# Designing a minibinder against a bacterial ferredoxin-type domain

A surface that mixes exposed hydrophobic side chains with polar and charged groups poses a chemical problem: a binder must cover the former while compensating the latter for the water they lose. Here that surface belonged to a bacterial 4Fe-4S ferredoxin-type domain-containing protein. All structures and outcomes below were computed, not measured.

Target sequence: MSLFRSPLRPPGAAAEKDFTRLCVRCGQCVEVCPHQCLELMGGFGRERRTPRVTPRRAPCRLCMKCPPACPSGALDPSITDMHRAGMGRAYILRDRCHNYTDGTICMTCYDRCPLRGKAVVLSGGITPAVTTACVGCGVCEYVCPVKAVEVLPASAPGVPPTAAPTLKVPGGGA

Starting binder: WSAEVERIVRALIRSVRYYRRHGDRDIDFLADERMIARVIRYMLGGRVSDRQVRALAPRIARRVREARAAQ

Folding the sequences together gives this model.
């Protein structure tokens, strides 16, 4: 794929610059994942043998078992709440989503979202929209029948952080 | 409002047919009464009470399941 795109990391991952330094490439996060959503990267360089999620292959289901299994802190073991997984952000490509283009009744990404009603809401009654509560697990990308959902990792340029539970959420100015 | 119900059923069946041609997952949720209740409220708006939605949702769900089985 793109050589310049950061990988989607497991929940609780440190910032990408620190992640490749902290990860000891032990694969314990891969072993504990009950959904087999993590795989170790190949190739050369700093990312070799570090874990990633490829949502269209197998998304994260937010079981949150991998952060406590990490021995080095590359995944923060205190991150046990799926709302703080902090993996990235989903984007609905409106020109591909038939609900947006021609009103086809489809709410699959909403229906299957583990944070349904928070991270994905129904705008206008039946039209799915991603909110600042999205943690980037990738379920919506996996289940979309027309590949209209793309998850970008938290480290990608322009991806805002998941909103804290405080009153000053990032989406308030839009 | 019988014509409105038929419009909802036709829209749901069109989505079922769409997913069969273009999707790779089962669309059980389009016969889920909770999702159908949302579609009813969207298409009928303020013209429908919650009681009416609860009465209609299972009937529409049955019709959608029957249409799925016939294909």
């Amino acid at each position: 794929m793109s050589l310049f795109r950061s990988p989607l990391r497991p929940p609780g991952a440190a910032a990408e610059k620190d992640f490749t330094r902290l990860c000891v490439r032990c694969g314990q996060c891969v072993e504990v994942c009950p959904h087999q959503c993590l795989e170790l990267m190949g190739g050369f360089g700093r990312e070799r043998r570090t874990p990633r999620v490829t949502p269209r292959r197998a998304p994260c289901r937010l079981c949150m078992k991998c952060p406590p299994a990490c021995p080095s802190g590359a995944l923060d073991p205190s991150i046990t709440d799926m709302h703080r997984a902090g993996m990235g952000r989903a984007y609905i490509l409106r020109d591909r989503c038939h609900n947006y283009t021609d009103g086809t009744i489809c709410m699959t990404c909403y229906d299957r979202c583990p944070l349904r009603g928070k991270a994905v809401v129904l705008s206008g009654g039946i039209t799915p929209a991603v909110t600042t509560a999205c943690v980037g697990c990738g379920v919506c990308e996996y289940v979309c029948p027309v590949k209209a959902v793309e998850v970008l990792p938290a480290s990608a340029p322009g991806v805002p952080p998941t909103a804290a539970p405080t009153l000053k959420v990032p989406g308030g100015g839009a | 409002w019988s014509a409105e119900v038929e419009r909802i059923v036709r829209a749901l069946i069109r989505s079922v047919r769409y997913y069969r041609r273009h999707g790779d997952r089962d669309i059980d949720f389009l016969a889920d009464e909770r999702m159908i209740a949302r579609v009813i409220r969207y298409m009928l708006g303020g013209r429908v009470s919650d009681r009416q939605v609860r009465a209609l949702a299972p009937r529409i769900a049955r019709r959608v399941r029957e249409a799925r089985a016939a294909q």

The binder had 71 residues, so every higher number below belongs to the target. It met the target through helix 1, a connecting loop and helix 2. Each candidate was built on the incumbent, the best design so far, and compared with it.

## Helix 1 and the connecting loop

The first candidate combined L12S and R25N. Binder L12 had packed against target I105, while R25 grazed V143. This variant was predicted to perform worse than the incumbent and was set aside. It had no reliable pose, though serine would plausibly be a poor partner for hydrophobic I105.

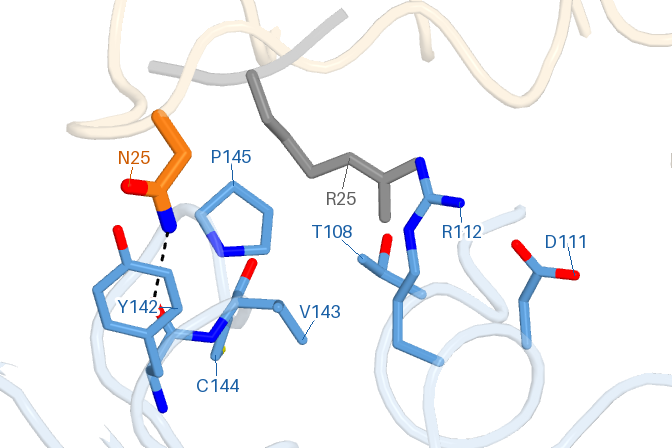
R25N near target T108, R112 and V143, with the old side chain gray, the new one orange and target residues blue. Here and below, any dashes link polar atoms that lie close in one sampled model; the text goes by what most predictions agree on, which may be fewer bonds.

Next came Y19L and D26R. Y19 had rested on C106 and P145, and D26 had no lasting contact. Provided both changes were present, the modelled hold tightened, and both were kept. The pose shifted: L19 retained P145, Y18 reached T104, and binder D32 no longer crowded the like charge of D111. That relief may have outweighed placing R26 near positive R112.

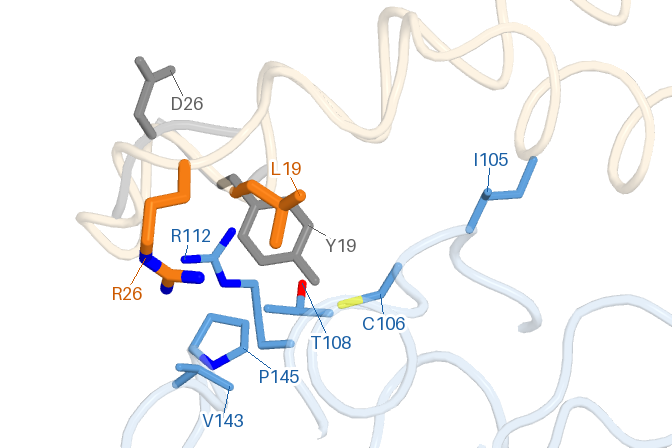
Y19L and D26R with target C106, R112 and P145.

D24N and F29Y followed. D24 had brushed T108 and V143, while F29 lay against C106, M107, T108 and D111. The predicted consequence was stronger binding, and this became the incumbent. N24 hydrogen-bonded to T108. Y29 kept most of the ring packing and added hydrogen bonds to T108 and the M107–T108 backbone. Together they probably satisfied polar groups at this site better.

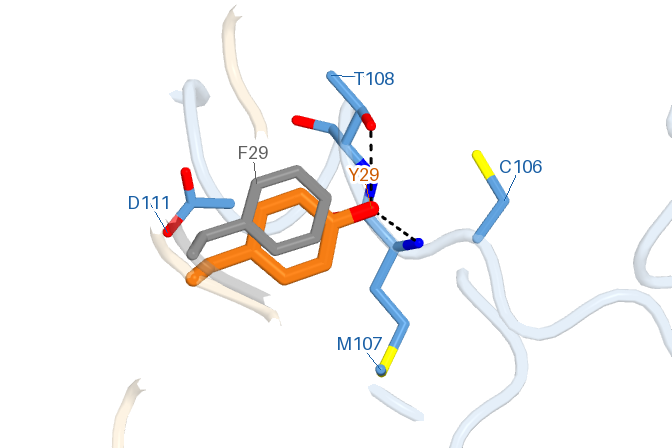
F29Y against target C106, M107, T108 and D111.

The next candidate carried Y18F and L30I. Y18 had hydrogen-bonded to H98 and packed on H98, T104, P145 and V146; L30 barely reached I105. The pair was expected to leave affinity about intact, and the incumbent stayed. F18 lost the hydrogen bond but kept the packing and added C106, while I30 remained peripheral. The tyrosine hydroxyl therefore seemed dispensable.

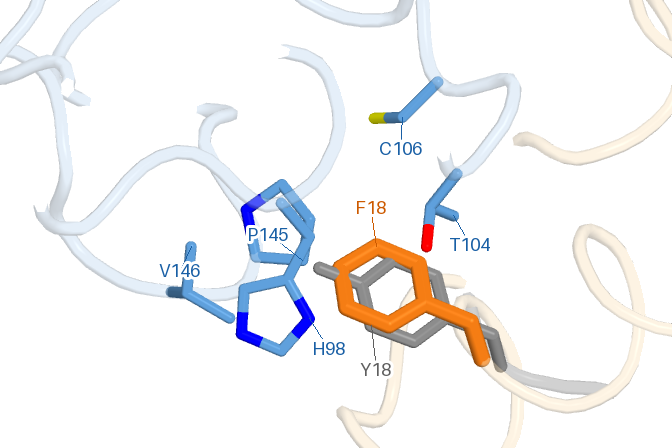
Y18F beside target H98, T104 and P145.

## The two helical faces

S15A was paired with V39F. Both original residues had packed on I105, and S15 also hydrogen-bonded to its backbone. The prediction was much weaker binding, so neither change was kept. No dependable pose emerged. Alanine lacks the bonding hydroxyl and phenylalanine might crowd I105, so either could have been responsible.

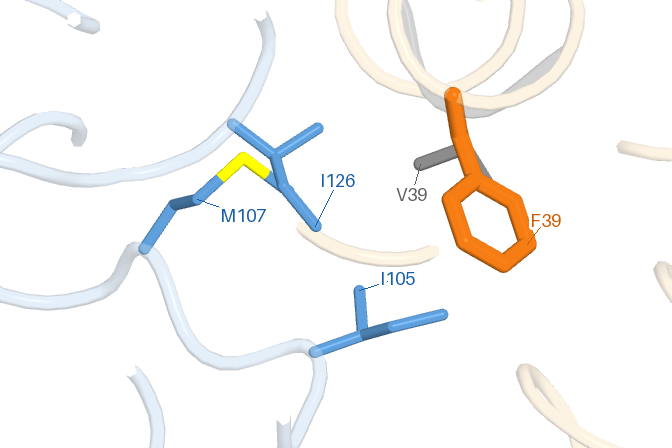
V39F near target I105, M107 and I126, overlaid on the earlier pose.

N24W and M35W replaced the asparagine bonded to T108 and the methionine lying on M107, Y110 and L122. With these changes, predicted binding weakened sharply, and the candidate was dropped. It could not be placed with confidence; the bulky, rigid indoles may not have fitted.

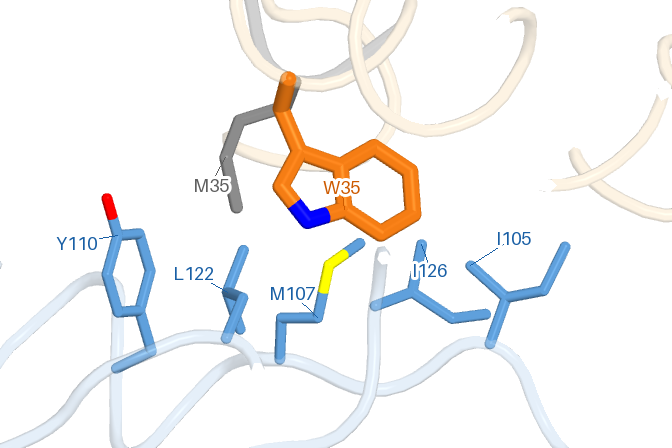
M35W near target M107, Y110 and L122, overlaid on the earlier pose.

Then came A11F and L19I. A11 had skimmed I105, and L19 packed on P145. This variant was predicted to perform far worse than the incumbent and was discarded. Without a trustworthy pose, extra bulk at 11 and branching near the backbone at 19 remained only possible causes.

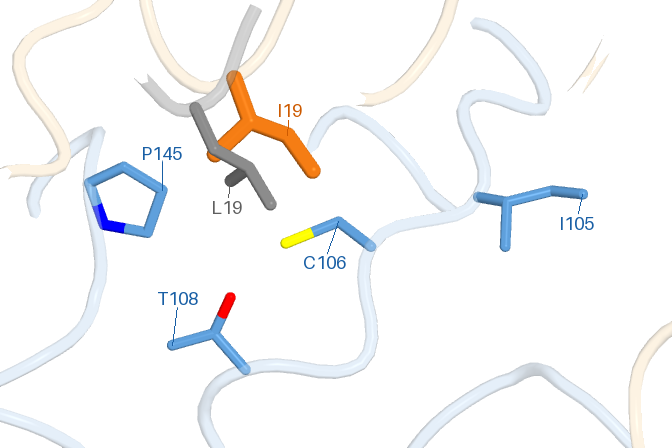
L19I near target I105, C106 and P145.

Y18R and R38Y altered the tyrosine at H98 and the arginine lying on L122. Given both, the modelled hold tightened, and they were carried forward. R18 formed a salt bridge with D102 and a hydrogen bond to T104, while Y38 still packed on L122. L19 moved from P145 toward T104, and binder H22 met H98. The new charge pairing was a plausible contributor, although it was not tested alone.

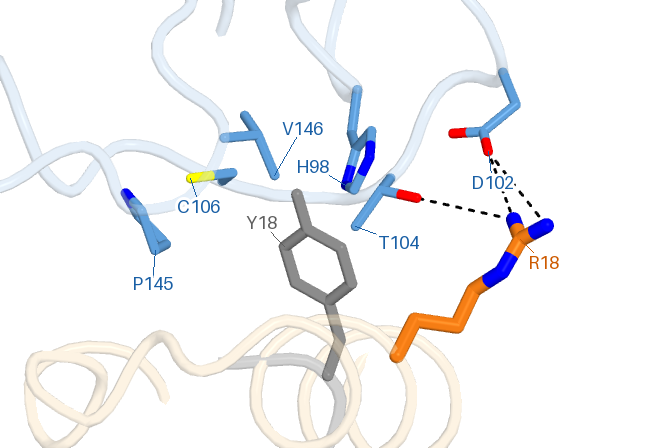
Y18R with target H98, D102 and T104.

## Around target T104, I105 and T108

S15D and R26S came next. S15 had bonded to the I105 backbone. R26 had packed on R112 and V143, with its own backbone bonded to T108. The computed consequence was greatly weakened binding, and the incumbent stood. No convincing pose was found. Aspartate may have been costly to bury beside I105, and serine offered little packing surface.

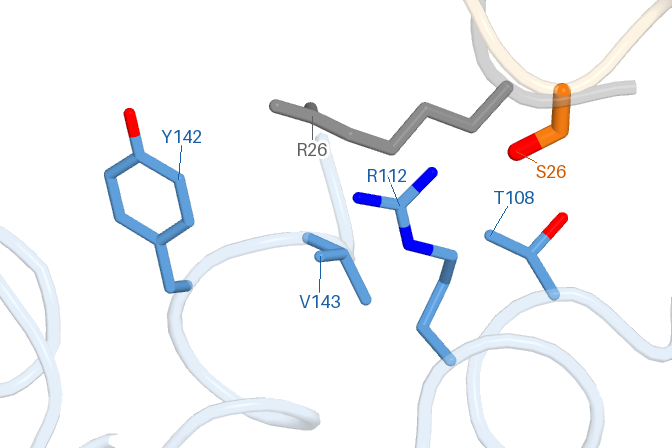
R26S near target T108, R112 and V143, overlaid on the earlier pose.

L19Y and R26F changed that same arginine and the leucine now resting on T104 and C106. The pair was expected to lower affinity greatly and was not kept. Y19 hydrogen-bonded to H98, and F26 packed on Y142 and V143. However, T108 lost its bonds to binder residues 24 and 26, H22 left H98, and binder R34 approached positive R116. The rings apparently gained contacts at their neighbors' expense.

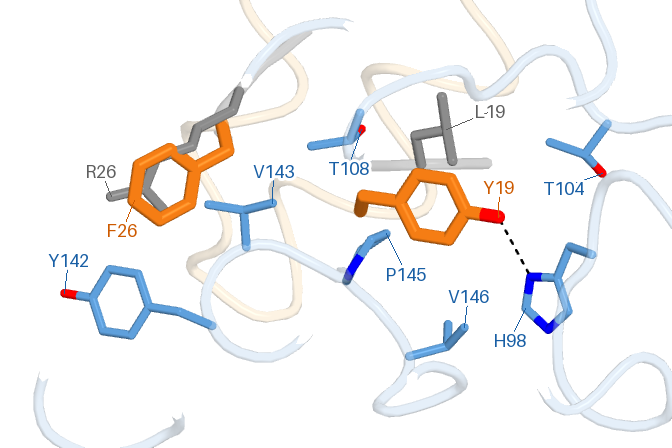
L19Y and R26F with target H98, Y142 and V143.

R18I and L30H replaced the arginine engaging D102 and T104 and a leucine grazing I105 and M107. The models pointed to much weaker binding, leaving the incumbent in place. H30 bonded to the I105 backbone, but I18 only brushed H98 and T104. The salt bridge disappeared, as did the bonds from N24 and R26 to T108, losses that probably outweighed the gain.

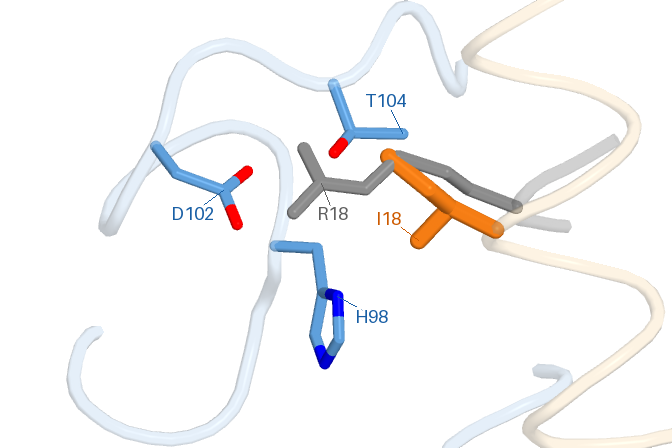
R18I near target H98, D102 and T104.

## The interface margins and the loop

L12V and Y38K changed residues that had packed on I105 and L122, respectively. With both, predicted binding improved, and this became the incumbent. V12 only grazed I105, while K38 still lay on L122. These contacts did not explain the gain, but they suggested that close packing from position 12 was unnecessary.

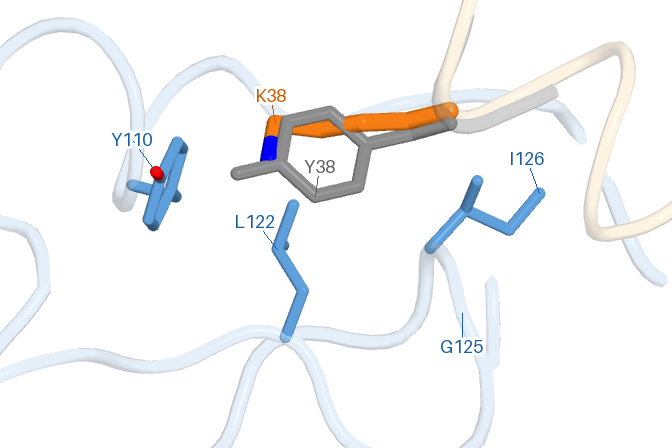
Y38K beside target Y110, L122 and I126.

G23S and R26K followed. G23 had barely met P145, while R26 bonded to T108 and lay across R112, Y142 and V143. This variant was predicted to perform worse than the incumbent and was set aside. S23 packed on P145 and R25 engaged Y142 and V143, but K26 made no persistent contact and N24 lost its T108 bond. Positive charge alone seemed insufficient at 26.

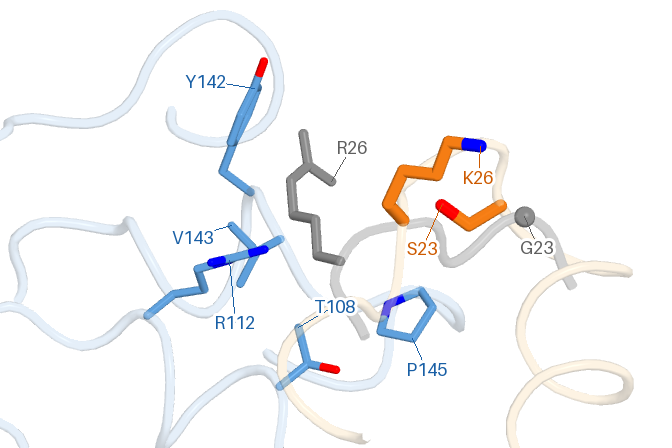
R26K and G23S with target T108, R112 and P145.

S15A returned alongside R18D. S15 had bonded to the I105 backbone, and R18 to H98, T104 and D102. With both changes present, the modelled hold loosened drastically, and neither was kept. There was no credible pose. Aspartate would be expected to repel D102, although the missing serine hydroxyl could also have mattered.

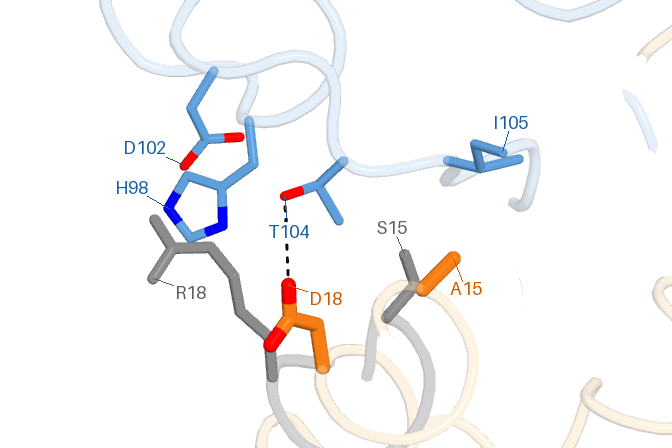
R18D and S15A near target D102, T104 and I105.

L19Y was then paired with Y29W. L19 had packed on T104 and C106, while Y29 bonded to M107 and T108 and touched D111. The predicted consequence was much weaker binding, so the incumbent remained. Y19 again reached H98. W29 retained a hydrogen bond to T108 but lost D111 and the bonds to the target backbone, and N24 and R26 lost their T108 bonds too. The larger rings may have unseated the loop.

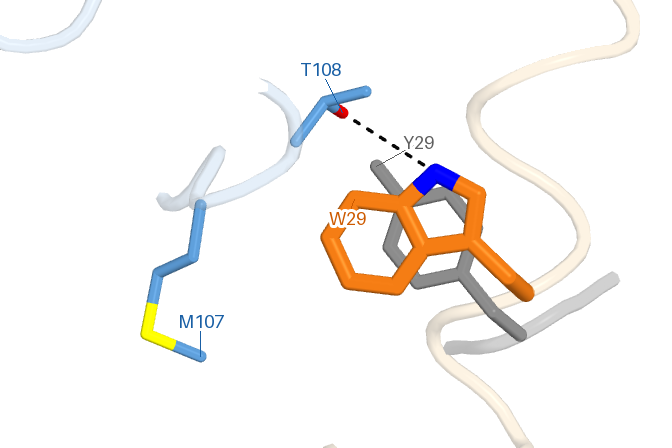
Y29W at target M107 and T108, with the old binder overlaid on the new pose.

R26Q and K38M replaced the arginine spanning R112, Y142 and V143 and the lysine on L122. The pair was expected to lower affinity and was not kept. M38 still packed on L122. Q26 preserved the backbone bond to T108 and hydrogen-bonded to R112, but lost arginine's packing, which may have been worth more than relief from charge repulsion.

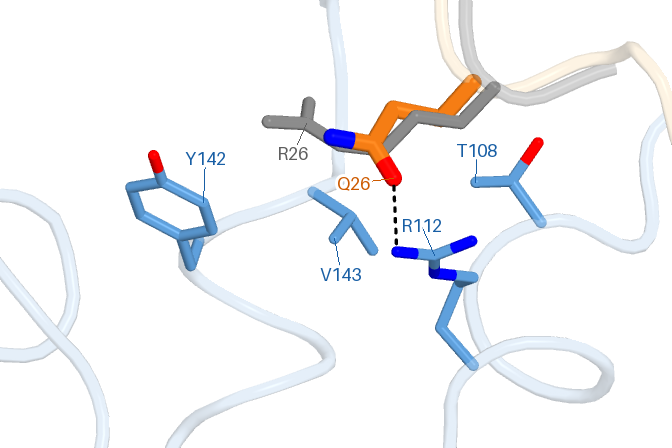
R26Q with target T108, R112, Y142 and V143.

## The whole interface

The best design carried L12V, Y18R, Y19L, D24N, D26R, F29Y and R38K. It was predicted to bind far better than the start, with a confidently modelled interface.

Final binder: WSAEVERIVRAVIRSVRRLRRHGNRRIDYLADERMIAKVIRYMLGGRVSDRQVRALAPRIARRVREARAAQ

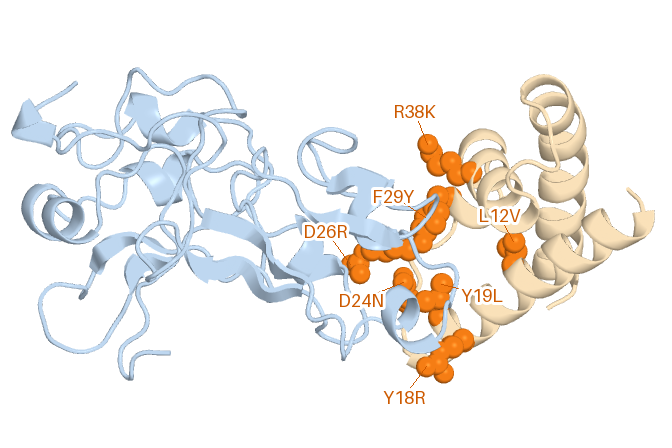
The final complex, with the target pale blue, the binder pale orange and side chains differing from the start as orange spheres.

Because changes came in pairs, each preference remained an inference. On helix 1, the predictions favored serine at 15 for the I105 backbone, arginine at 18 for D102 and T104, and leucine at 19 against T104 and C106. In the loop, they favored hydrogen bonding to T108 through N24, Y29 and the backbone of R26, whose long side chain also covered Y142 and V143. On helix 2, M35, V39 and Y42 supplied hydrophobic packing on M107, Y110, I105 and I126. Varied side chains at 38 reached L122, with lysine present in the best design.

The predictions disfavored candidates with aspartate at 15 or 18, alanine at 15, tyrosine or isoleucine at 19, any tested replacement for R26, or larger aromatic side chains at 11, 24, 29, 35 or 39. Above all, they favored keeping the hydrogen bonds around T108 over adding contacts elsewhere.